Q: The target is a bacterial four helix bundle protein: MLSQVIEGVVKLLGPVATLSKDRRELKDSALRAISTALDETYLYYRDLGKGSQRNMDREAQLAKYWSAAAIPMRHFDDQLASICDHKSEYWVNPDNYSDEQVVHLGIELGEVRQAYRKMLSPISSYGRR

The starting minibinder is: QRKEFYQKSEDYLEEILKHFSPKNRKLITEFYKPAVKEISDAGGLDDDDVREELQDLPLVLFFLFFVVSSPQ

Here is the predicted structure of the unmutated complex.
Amino acid sequence: MLSQVIEGVVKLLGPVATLSKDRRELKDSALRAISTALDETYLYYRDLGKGSQRNMDREAQLAKYWSAAAIPMRHFDDQLASICDHKSEYWVNPDNYSDEQVVHLGIELGEVRQAYRKMLSPISSYGRR
Amino acid sequence: QRKEFYQKSEDYLEEILKHFSPKNRKLITEFYKPAVKEISDAGGLDDDDVREELQDLPLVLFFLFFVVSSPQ
């Protein structure tokens, strides 16, 4: 699974100089959509791990974020789009959580997210204009 | 400035990779190192394009981790 996902990602990340304007806009749209879906999913797992109750409105919102990510992703790779659609379908009817499983996932996602955002730190100091 | 960024990025990459299996660490490293090298070698690109490309790599790593760690 991961190697196929990486192959799709290579198509998405092609060097900026070789992308047409339309492809760059599609790439930005796809990345922005998965960024939102990932952050909101992480925040939901974090809150559940801290003792928040299931929230059907937030779960419906998560399904919408992942569905929205699948749309621009179709232009890059069918496997990536399918992964986004599968995540959307999951949040339509998510499993009952074990407390330990949710806490562990929320902590691990938080640690990985913190590391990735520290990788952005020198770039982020310039800001986007 | 670019050299310091890439060294710091490799340090934080190792922080992320510890959460992956040895097989997946290898796959991610084989993807990440060429991507960073291509950005490093693109000295003719304007700085905004380079900055934008560098921002995409960390997000993709987070996405890859989520894909392998999700309970579904």
């Amino acid at each position: 699974m991961l190697s196929q996902v990486i192959e799709g990602v290579v198509k998405l990340l092609g060097p900026v100089a070789t992308l047409s304007k339309d492809r760059r806009e599609l790439k930005d749209s796809a990345l922005r959509a998965i960024s939102t879906a990932l952050d909101e999913t992480y925040l939901y797992y974090r809150d559940l791990g801290k003792g928040s109750q299931r929230n059907m409105d937030r779960e419906a919102q998560l399904a919408k974020y992942w569905s929205a990510a699948a749309i621009p992703m179709r232009h890059f790779d069918d496997q990536l789009a399918s992964i986004c659609d599968h995540k959307s379908e999951y949040w339509v009817n998510p499993d009952n959580y074990s407390d330990e499983q949710v806490v562990h996932l929320g902590i691990e996602l938080g640690e990985v997210r913190q590391a990735y955002r520290k990788m952005l730190s020198p770039i982020s100091s310039y800001g986007r204009r | 400035q670019r050299k310091e960024f890439y060294q710091k990025s490799e340090d934080y990459l190792e922080e992320i990779l510890k959460h992956f299996s040895p097989k997946n660490r290898k796959l991610i490293t084989e993807f990440y190192k060429p991507a960073v090298k291509e950005i490093s070698d693109a000295g003719g690109l304007d700085d905004d394009d380079v900055r934008e490309e560098l921002q995409d790599l960390p997000l993709v790593l987070f996405f890859l981790f989520f894909v392998v760690s999700s309970p579904q």

A: Every structure and every effect on binding here is a computational call, based on a model's assessment of the interface rather than on measurement.

Q: Do the binder swaps p.Lys8Arg and p.Glu38Gln give better affinity than the starting design has?

A: Yes, better predicted affinity, so this candidate becomes the parent. Lys8, in the first helix, only grazes the target's Pro122. Arg8 lies against the target's Met119, Ser121 and Ile123 and hydrogen-bonds to the backbone of Ser121 and Pro122. Position 38 stays peripheral, so arginine's branched, hydrogen-donating tip is the likelier cause, though neither swap appears alone.

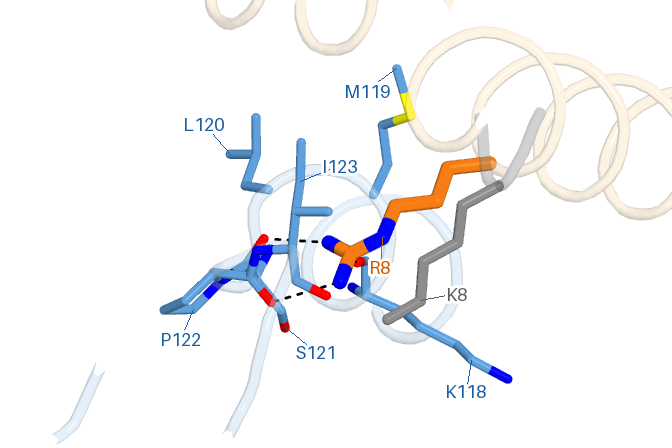
The p.Lys8Arg swap beside target Met119, Ser121, Pro122 and Ile123, with the old side chain gray, the new one orange and target residues blue. In every panel, a dashed line is a polar contact in that particular model; a bond that most other predictions lack is treated as absent in the text.

Q: Is p.Arg8Lys with p.Val67Ile an upgrade over the parent?

A: No, it's a large predicted downgrade. Lys8 keeps none of arginine's contacts. In the third helix, Ile67 adds the target's Val5 to the Ile83 contact that valine makes, and the binder shifts position. Either the lost hydrogen bonds or the extra bulk could be responsible.

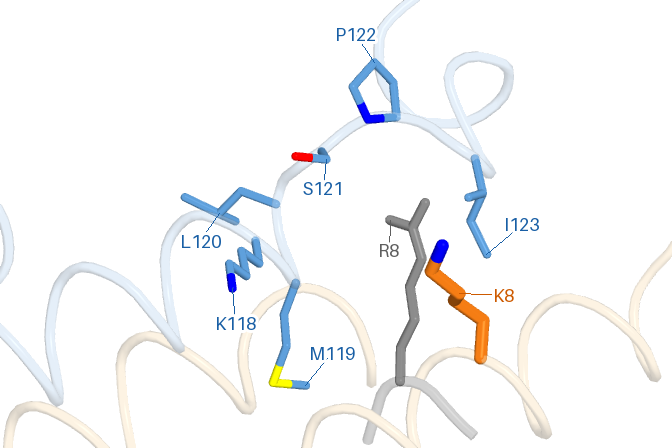
The p.Arg8Lys swap near target Met119, Ser121, Pro122 and Ile123.

Q: Is p.Arg8Met with p.Tyr12Leu worth synthesizing for tighter binding?

A: No, it's predicted to bind worse. Methionine rests on the target's Pro122 but cannot donate arginine's hydrogen bonds. Leu12 keeps the target's Met119, while trading tyrosine's contacts with Ala115 and Tyr116 for Lys118. Both changes may loosen the first helix.

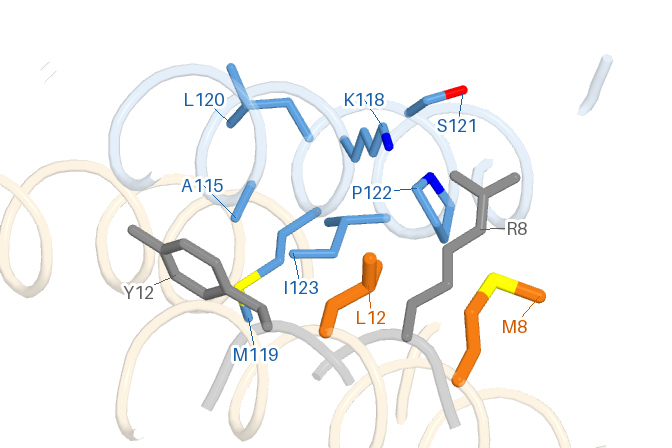
The p.Arg8Met and p.Tyr12Leu swaps near target Ala115, Lys118, Met119 and Pro122.

Q: Do p.Ala42Gly and p.Gln72Arg improve affinity?

A: No, predicted affinity is about equal, and the parent stays. Both sit in binder loops. Gly42 gives up only a faint touch on the target's Val16, and Arg72 leans on the target's Tyr90 just as glutamine does.

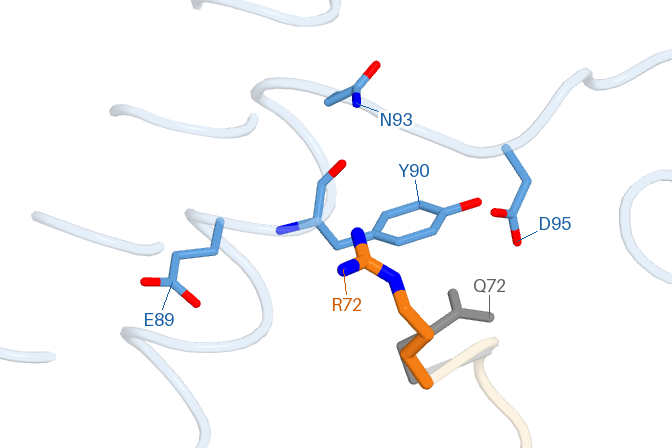
The p.Gln72Arg swap near target Glu89, Tyr90 and Asp95.

Q: Would p.Tyr32Phe with p.Phe66Met be an upgrade?

A: No, it's a steep predicted downgrade, with no reliable placement on the target. In the parent, Tyr32 only brushes the target's Met119, whereas Phe66 nestles among Leu38, Thr41, Trp66, Lys87 and Leu109. Losing that flat ring is the stronger suspect, but there are no trustworthy new contacts to check.

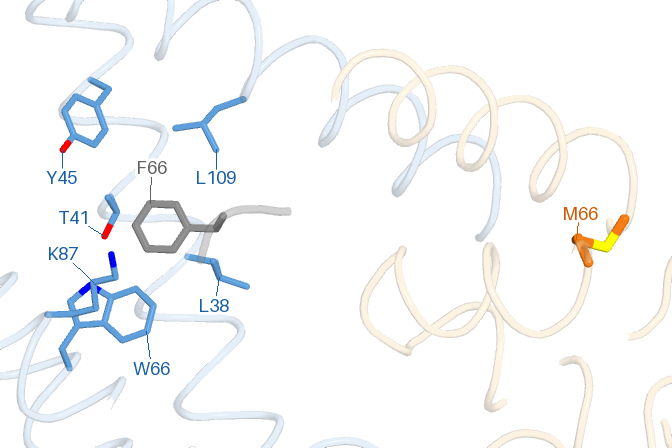
The p.Phe66Met swap, overlaid on the parent's pose, among target Leu38, Thr41, Trp66, Lys87 and Leu109.

Q: Is a candidate with p.Glu4Asp and p.Val67Asp worth making?

A: No, it's expected to bind far worse, and the model cannot dock it with confidence. In the parent, Glu4 touches the target's Ile123 and Val67 its Ile83. Shortening Glu4 preserves its charge, whereas Asp67 would press a charge against a greasy side chain, plausibly the greater cost.

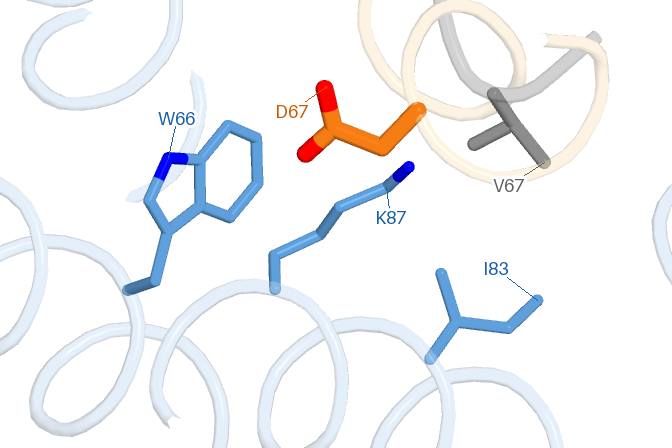
The p.Val67Asp swap, overlaid on the parent's pose, near target Trp66, Ile83 and Lys87.

Q: Do p.Leu59Phe and p.Val68Ile give better affinity?

A: No, poorer predicted affinity. Phe59 keeps leucine's contacts with the target's Leu31, Ser35 and Tyr116 and adds Ile34 and Leu38. Ile68, like valine, meets the target's Leu2. However, the binder's Phe63 moves off the target's Trp66, suggesting that the added bulk disturbs neighboring packing.

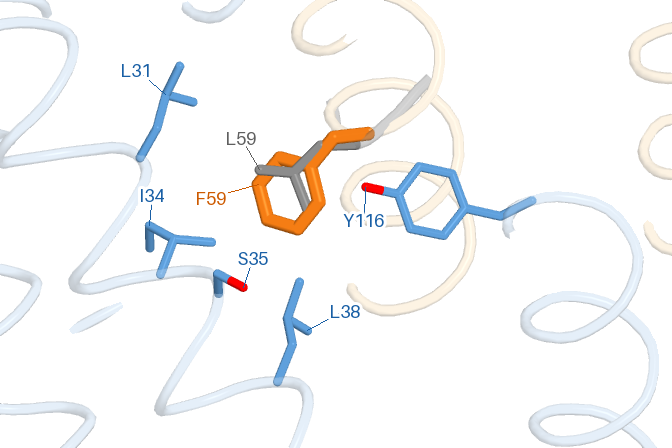
The p.Leu59Phe swap among target Leu31, Ile34, Ser35, Leu38 and Tyr116.

Q: Is p.Phe65Trp with p.Gln72Asn an upgrade?

A: Yes, it's a predicted upgrade, and the new parent. Trp65 covers the same target residues as phenylalanine, Glu108, Leu109 and Val112, and its broader ring may cover them more fully. Asn72 trades glutamine's packing on the target's Tyr90 for light touches there and at Asp95 and Tyr97. The contacts don't establish which swap helps.

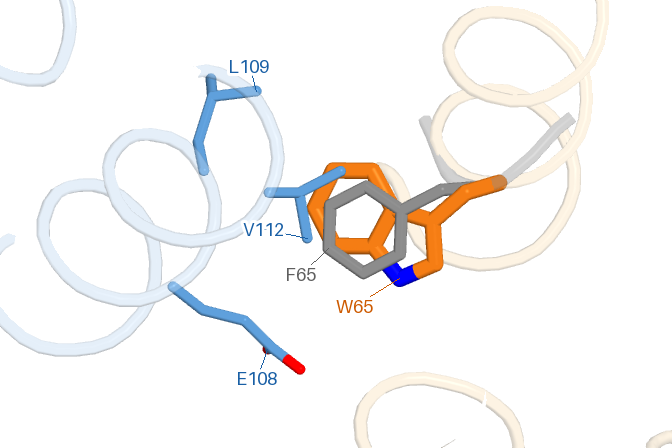
The p.Phe65Trp swap against target Glu108, Leu109 and Val112.

Q: Would p.Ser9Ala with p.Tyr12Glu be worth synthesizing?

A: No, it's predicted to bind much worse. Position 9 skims the target's Met119 either way. Glu12 keeps Met119 but loses tyrosine's contacts with the target's Ala115 and Tyr116. A carboxylate probably suits this largely nonpolar patch poorly.

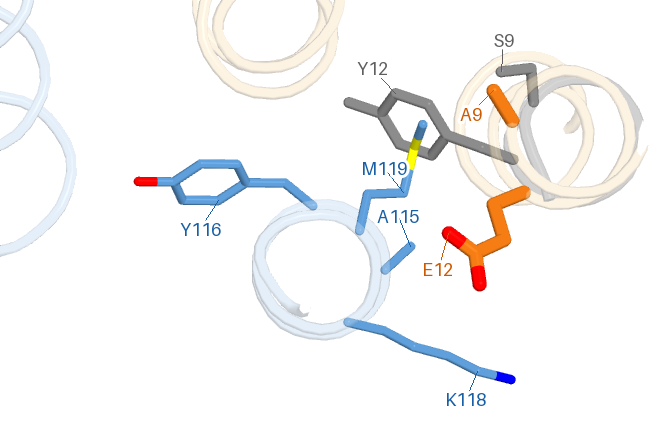
The p.Ser9Ala and p.Tyr12Glu swaps near target Ala115, Tyr116 and Met119.

Q: Do p.Phe5Leu and p.Phe62Ala raise affinity?

A: No, computed affinity is about equal, so neither is kept. Leu5 has less contact with the target's Met119. Phe62 spans the target's Leu38, Leu109, Val112, Arg113 and Tyr116, while alanine merely grazes Leu38 and Val112. The contacts don't explain why so much lost packing costs so little.

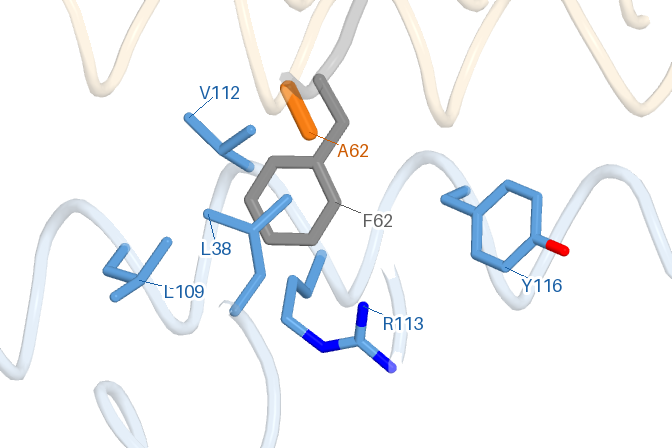
The p.Phe62Ala swap near target Leu38, Leu109, Val112, Arg113 and Tyr116.

Q: Is p.Ile39Tyr with p.Val67Thr an upgrade?

A: No, it's a major predicted downgrade. Tyr39 gains a hydrogen bond to the backbone of the target's Gly14, where isoleucine has no stable contact, but the binder's Ile28 and Phe31, in the same helix, lose packing. Thr67 keeps the target's Ile83 and adds Val5, placing a hydroxyl among nonpolar groups. Either swap could be at fault.

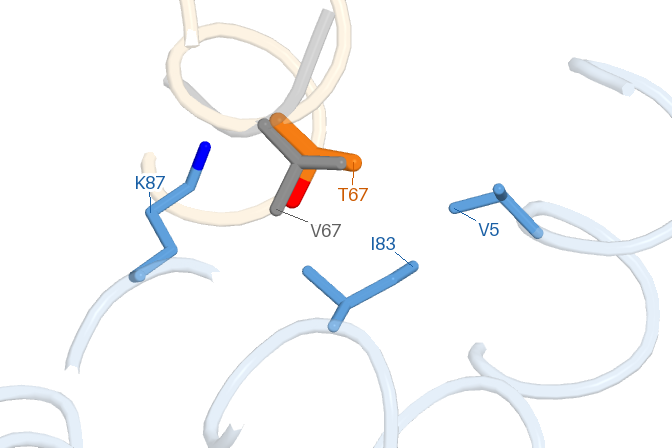
The p.Val67Thr swap near target Val5, Ile83 and Lys87.

Q: Is p.Asn24Asp with p.Phe62Ala worth making?

A: No, it's expected to bind far worse. Asp24, in the second helix, still meets the target's Leu2, and Ala62 keeps only Tyr116 of the ring's partners. Since Ala62 is tolerated alongside Leu5, suspicion falls on the new charge beside Leu2, or on the combination.

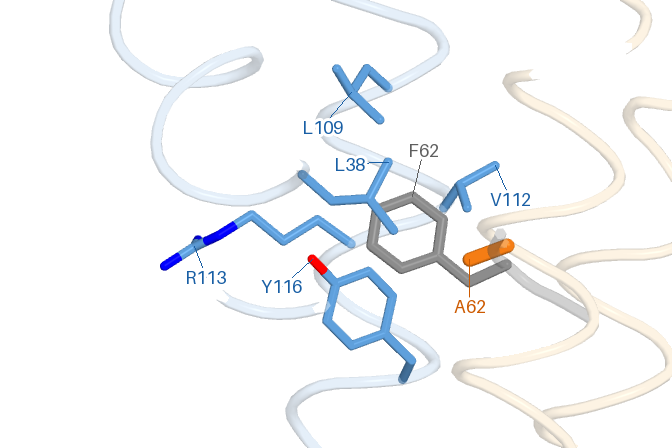
The p.Phe62Ala swap with target Leu38, Val112, Arg113 and Tyr116 around it.

Q: Do p.Leu59Arg and p.Phe63Asp give better affinity?

A: No, far poorer predicted affinity. Arg59 keeps the target's Tyr116 but loses Leu31 and Ser35. Asp63 leaves phenylalanine's pocket of target Val9, Ile34, Trp66 and Cys84, instead touching Leu38 and pairing with Arg113 as the binder shifts. That salt bridge apparently cannot repay the lost hydrophobic packing.

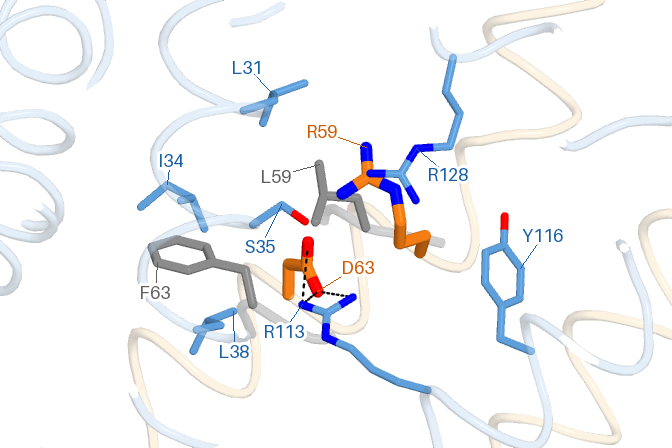
The p.Leu59Arg and p.Phe63Asp swaps near target Leu31, Ile34, Leu38, Arg113 and Tyr116.

Q: Is p.Glu4Leu with p.Glu52Val an upgrade?

A: No, it's a sideways move in the predictions, and the parent stands. Leu4 loses the target's Ile123, and Val52 exchanges a salt bridge with the target's Arg24 for a slight touch on Val16. The binder's Arg8 also loses hydrogen bonds, but new first-helix contacts with the target's Met119 may compensate.

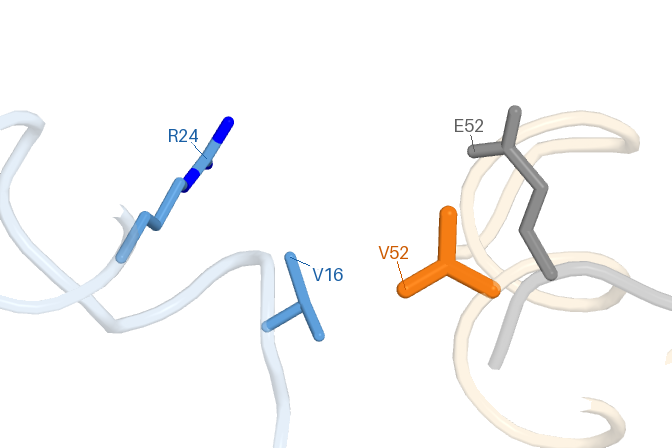
The p.Glu52Val swap near target Val16 and Arg24.

Q: Should I synthesize p.Val60Ile with p.Phe66Leu for tighter binding?

A: No, it's predicted to bind far worse, and no dependable complex emerges. In the parent, Val60 fits against the target's Val9, Leu12 and Leu13, where isoleucine might be crowded. Leu66 removes the ring beside the target's Trp66. This echoes the Met66 candidate and suggests that greasiness alone is insufficient there, though both carry another swap.

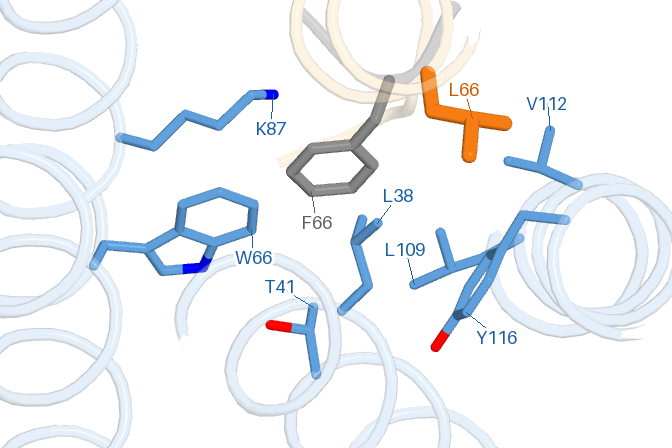
The p.Phe66Leu swap, with target Leu38, Thr41, Trp66, Lys87 and Leu109.

Q: Do p.Leu27Glu and p.Pro58Phe improve affinity?

A: Yes, better predicted affinity, and this candidate becomes the parent. Leu27 touches the target's Leu2, while Glu27 also reaches Ser3 and Ile6. Phe58 meets the target's Tyr116 and Met119, as proline does, but offers a larger surface and restores a backbone hydrogen-bond donor to the third helix. Either swap, or both, could contribute.

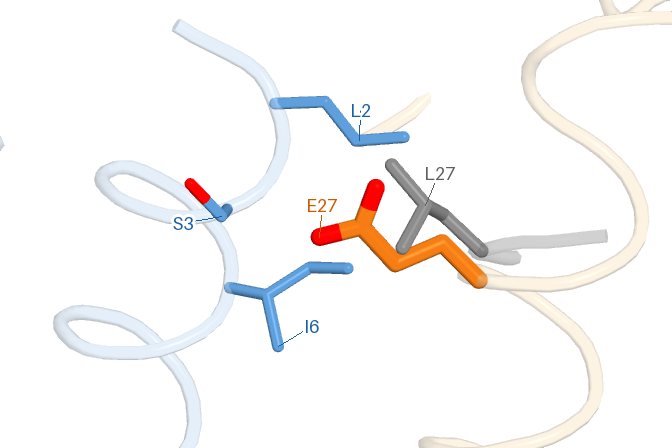
The p.Leu27Glu swap beside target Leu2, Ser3 and Ile6.

Q: Is p.Tyr12Leu with p.Asn72Gln an upgrade?

A: No, it's a predicted sideways move, so the parent stays. Leu12 again trades the target's Ala115 and Tyr116 for Lys118 while keeping Met119. Gln72 loses the hydrogen bond that asparagine makes to the target's Asp95 in this parent. The binder's Arg8 gains contacts with the target's Lys118 and Tyr126, hinting that Met8 is the main liability in the earlier Leu12 candidate, although the parents differ.

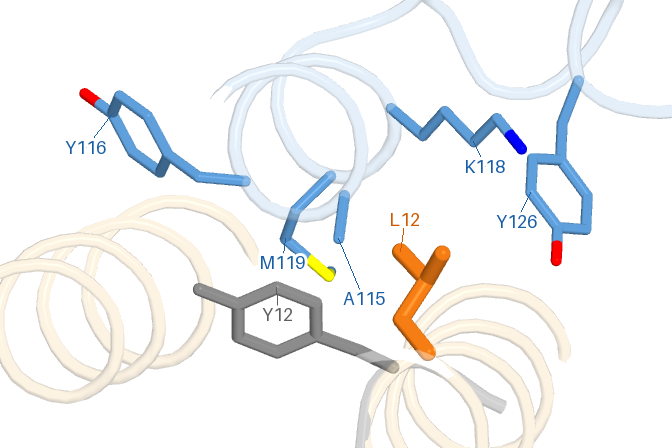
The p.Tyr12Leu swap near target Ala115, Tyr116, Lys118 and Met119.

Q: Is p.His19Gln with p.Asn72Gln worth synthesizing?

A: No, it's expected to bind much worse. His19, in the first helix, hydrogen-bonds to the target's Glu108 and lies against Glu111 and Val112; glutamine retains only Val112. Gln72 keeps the target's Tyr90 but loses Asp95. Because the previous candidate tolerates Gln72, losing histidine is the likelier cause.

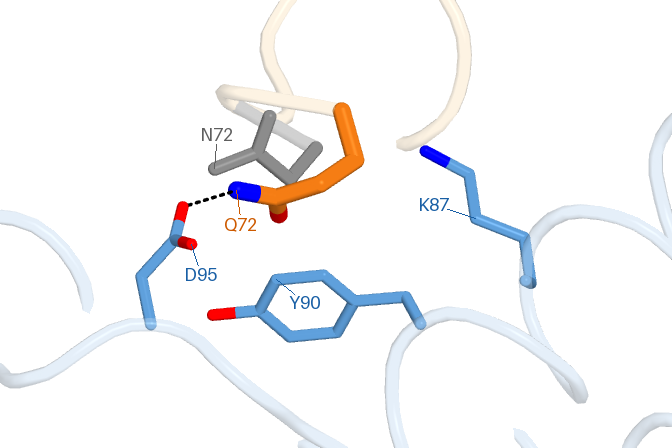
The p.Asn72Gln swap near target Lys87, Tyr90 and Asp95.

Q: Do p.Phe5Asn and p.Ala35Gln give better affinity?

A: No, predicted affinity is about equal, and neither is kept. Asn5 still touches the target's Ile123, so a ring seems optional there. Gln35 reaches the target's Leu13, which alanine doesn't, while the binder's Tyr12 loses the target's Ala115 and Tyr116. The gains and losses may cancel.

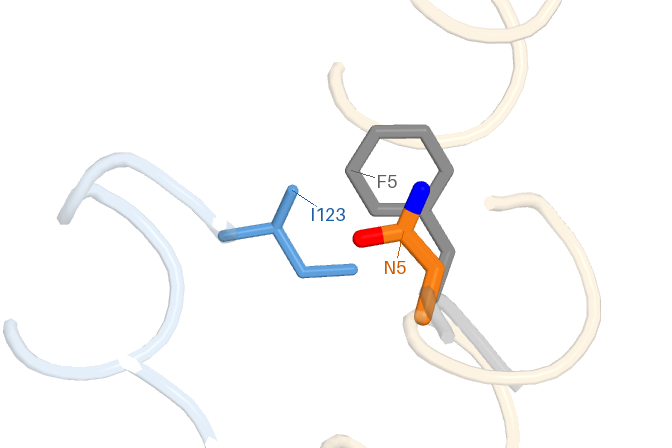
The p.Phe5Asn swap beside target Ile123.

Q: Which design is best overall?

A: The one carrying p.Lys8Arg, p.Leu27Glu, p.Glu38Gln, p.Pro58Phe, p.Phe65Trp and p.Gln72Asn. It is predicted to bind far better than the starting design, with a confidently modelled interface: QRKEFYQRSEDYLEEILKHFSPKNRKEITEFYKPAVKQISDAGGLDDDDVREELQDLFLVLFFLWFVVSSPN

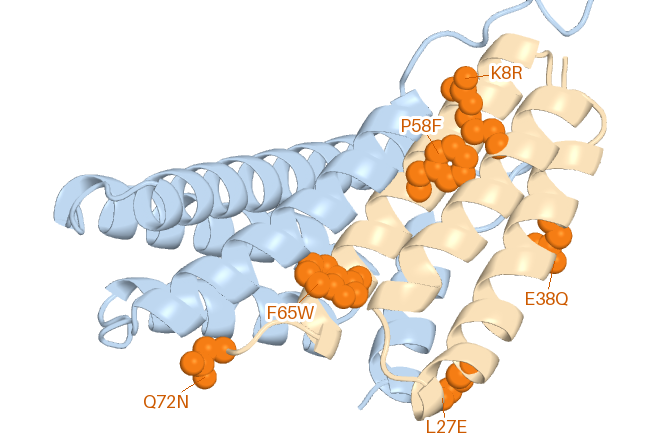
The whole final complex, with the target pale blue, the binder pale orange and side chains that differ from the start as orange spheres.

Q: What does this target want from a binder?

A: The predictions favor a hydrophobic third helix with closely matched side chains. That means Leu59 against the target's Leu31, Phe63 and Phe66 around its Leu38 and Trp66, and valines at binder positions 60 and 67. The best design also lays Phe58 on the target's Tyr116 and Met119, and Trp65 on its Leu109 and Val112.

Along the first helix, they favor Arg8 reaching the target backbone around Met119 and Ser121, a largely nonpolar residue such as tyrosine or leucine at 12, and His19 facing the target's Glu108. On the second, they favor keeping neutral Asn24 beside the target's Leu2, with Glu27 nearby. Binder positions 4, 5, 42, 52 and 72 appear more forgiving, while the evidence on Phe62 is mixed.

They argue against charges at binder positions 12, 24, 59, 63 and 67, against removing the ring at 66, and against extra bulk at 59, 60 or 67, even when it adds contacts. Because the swaps come in pairs, each preference for a single position remains an inference.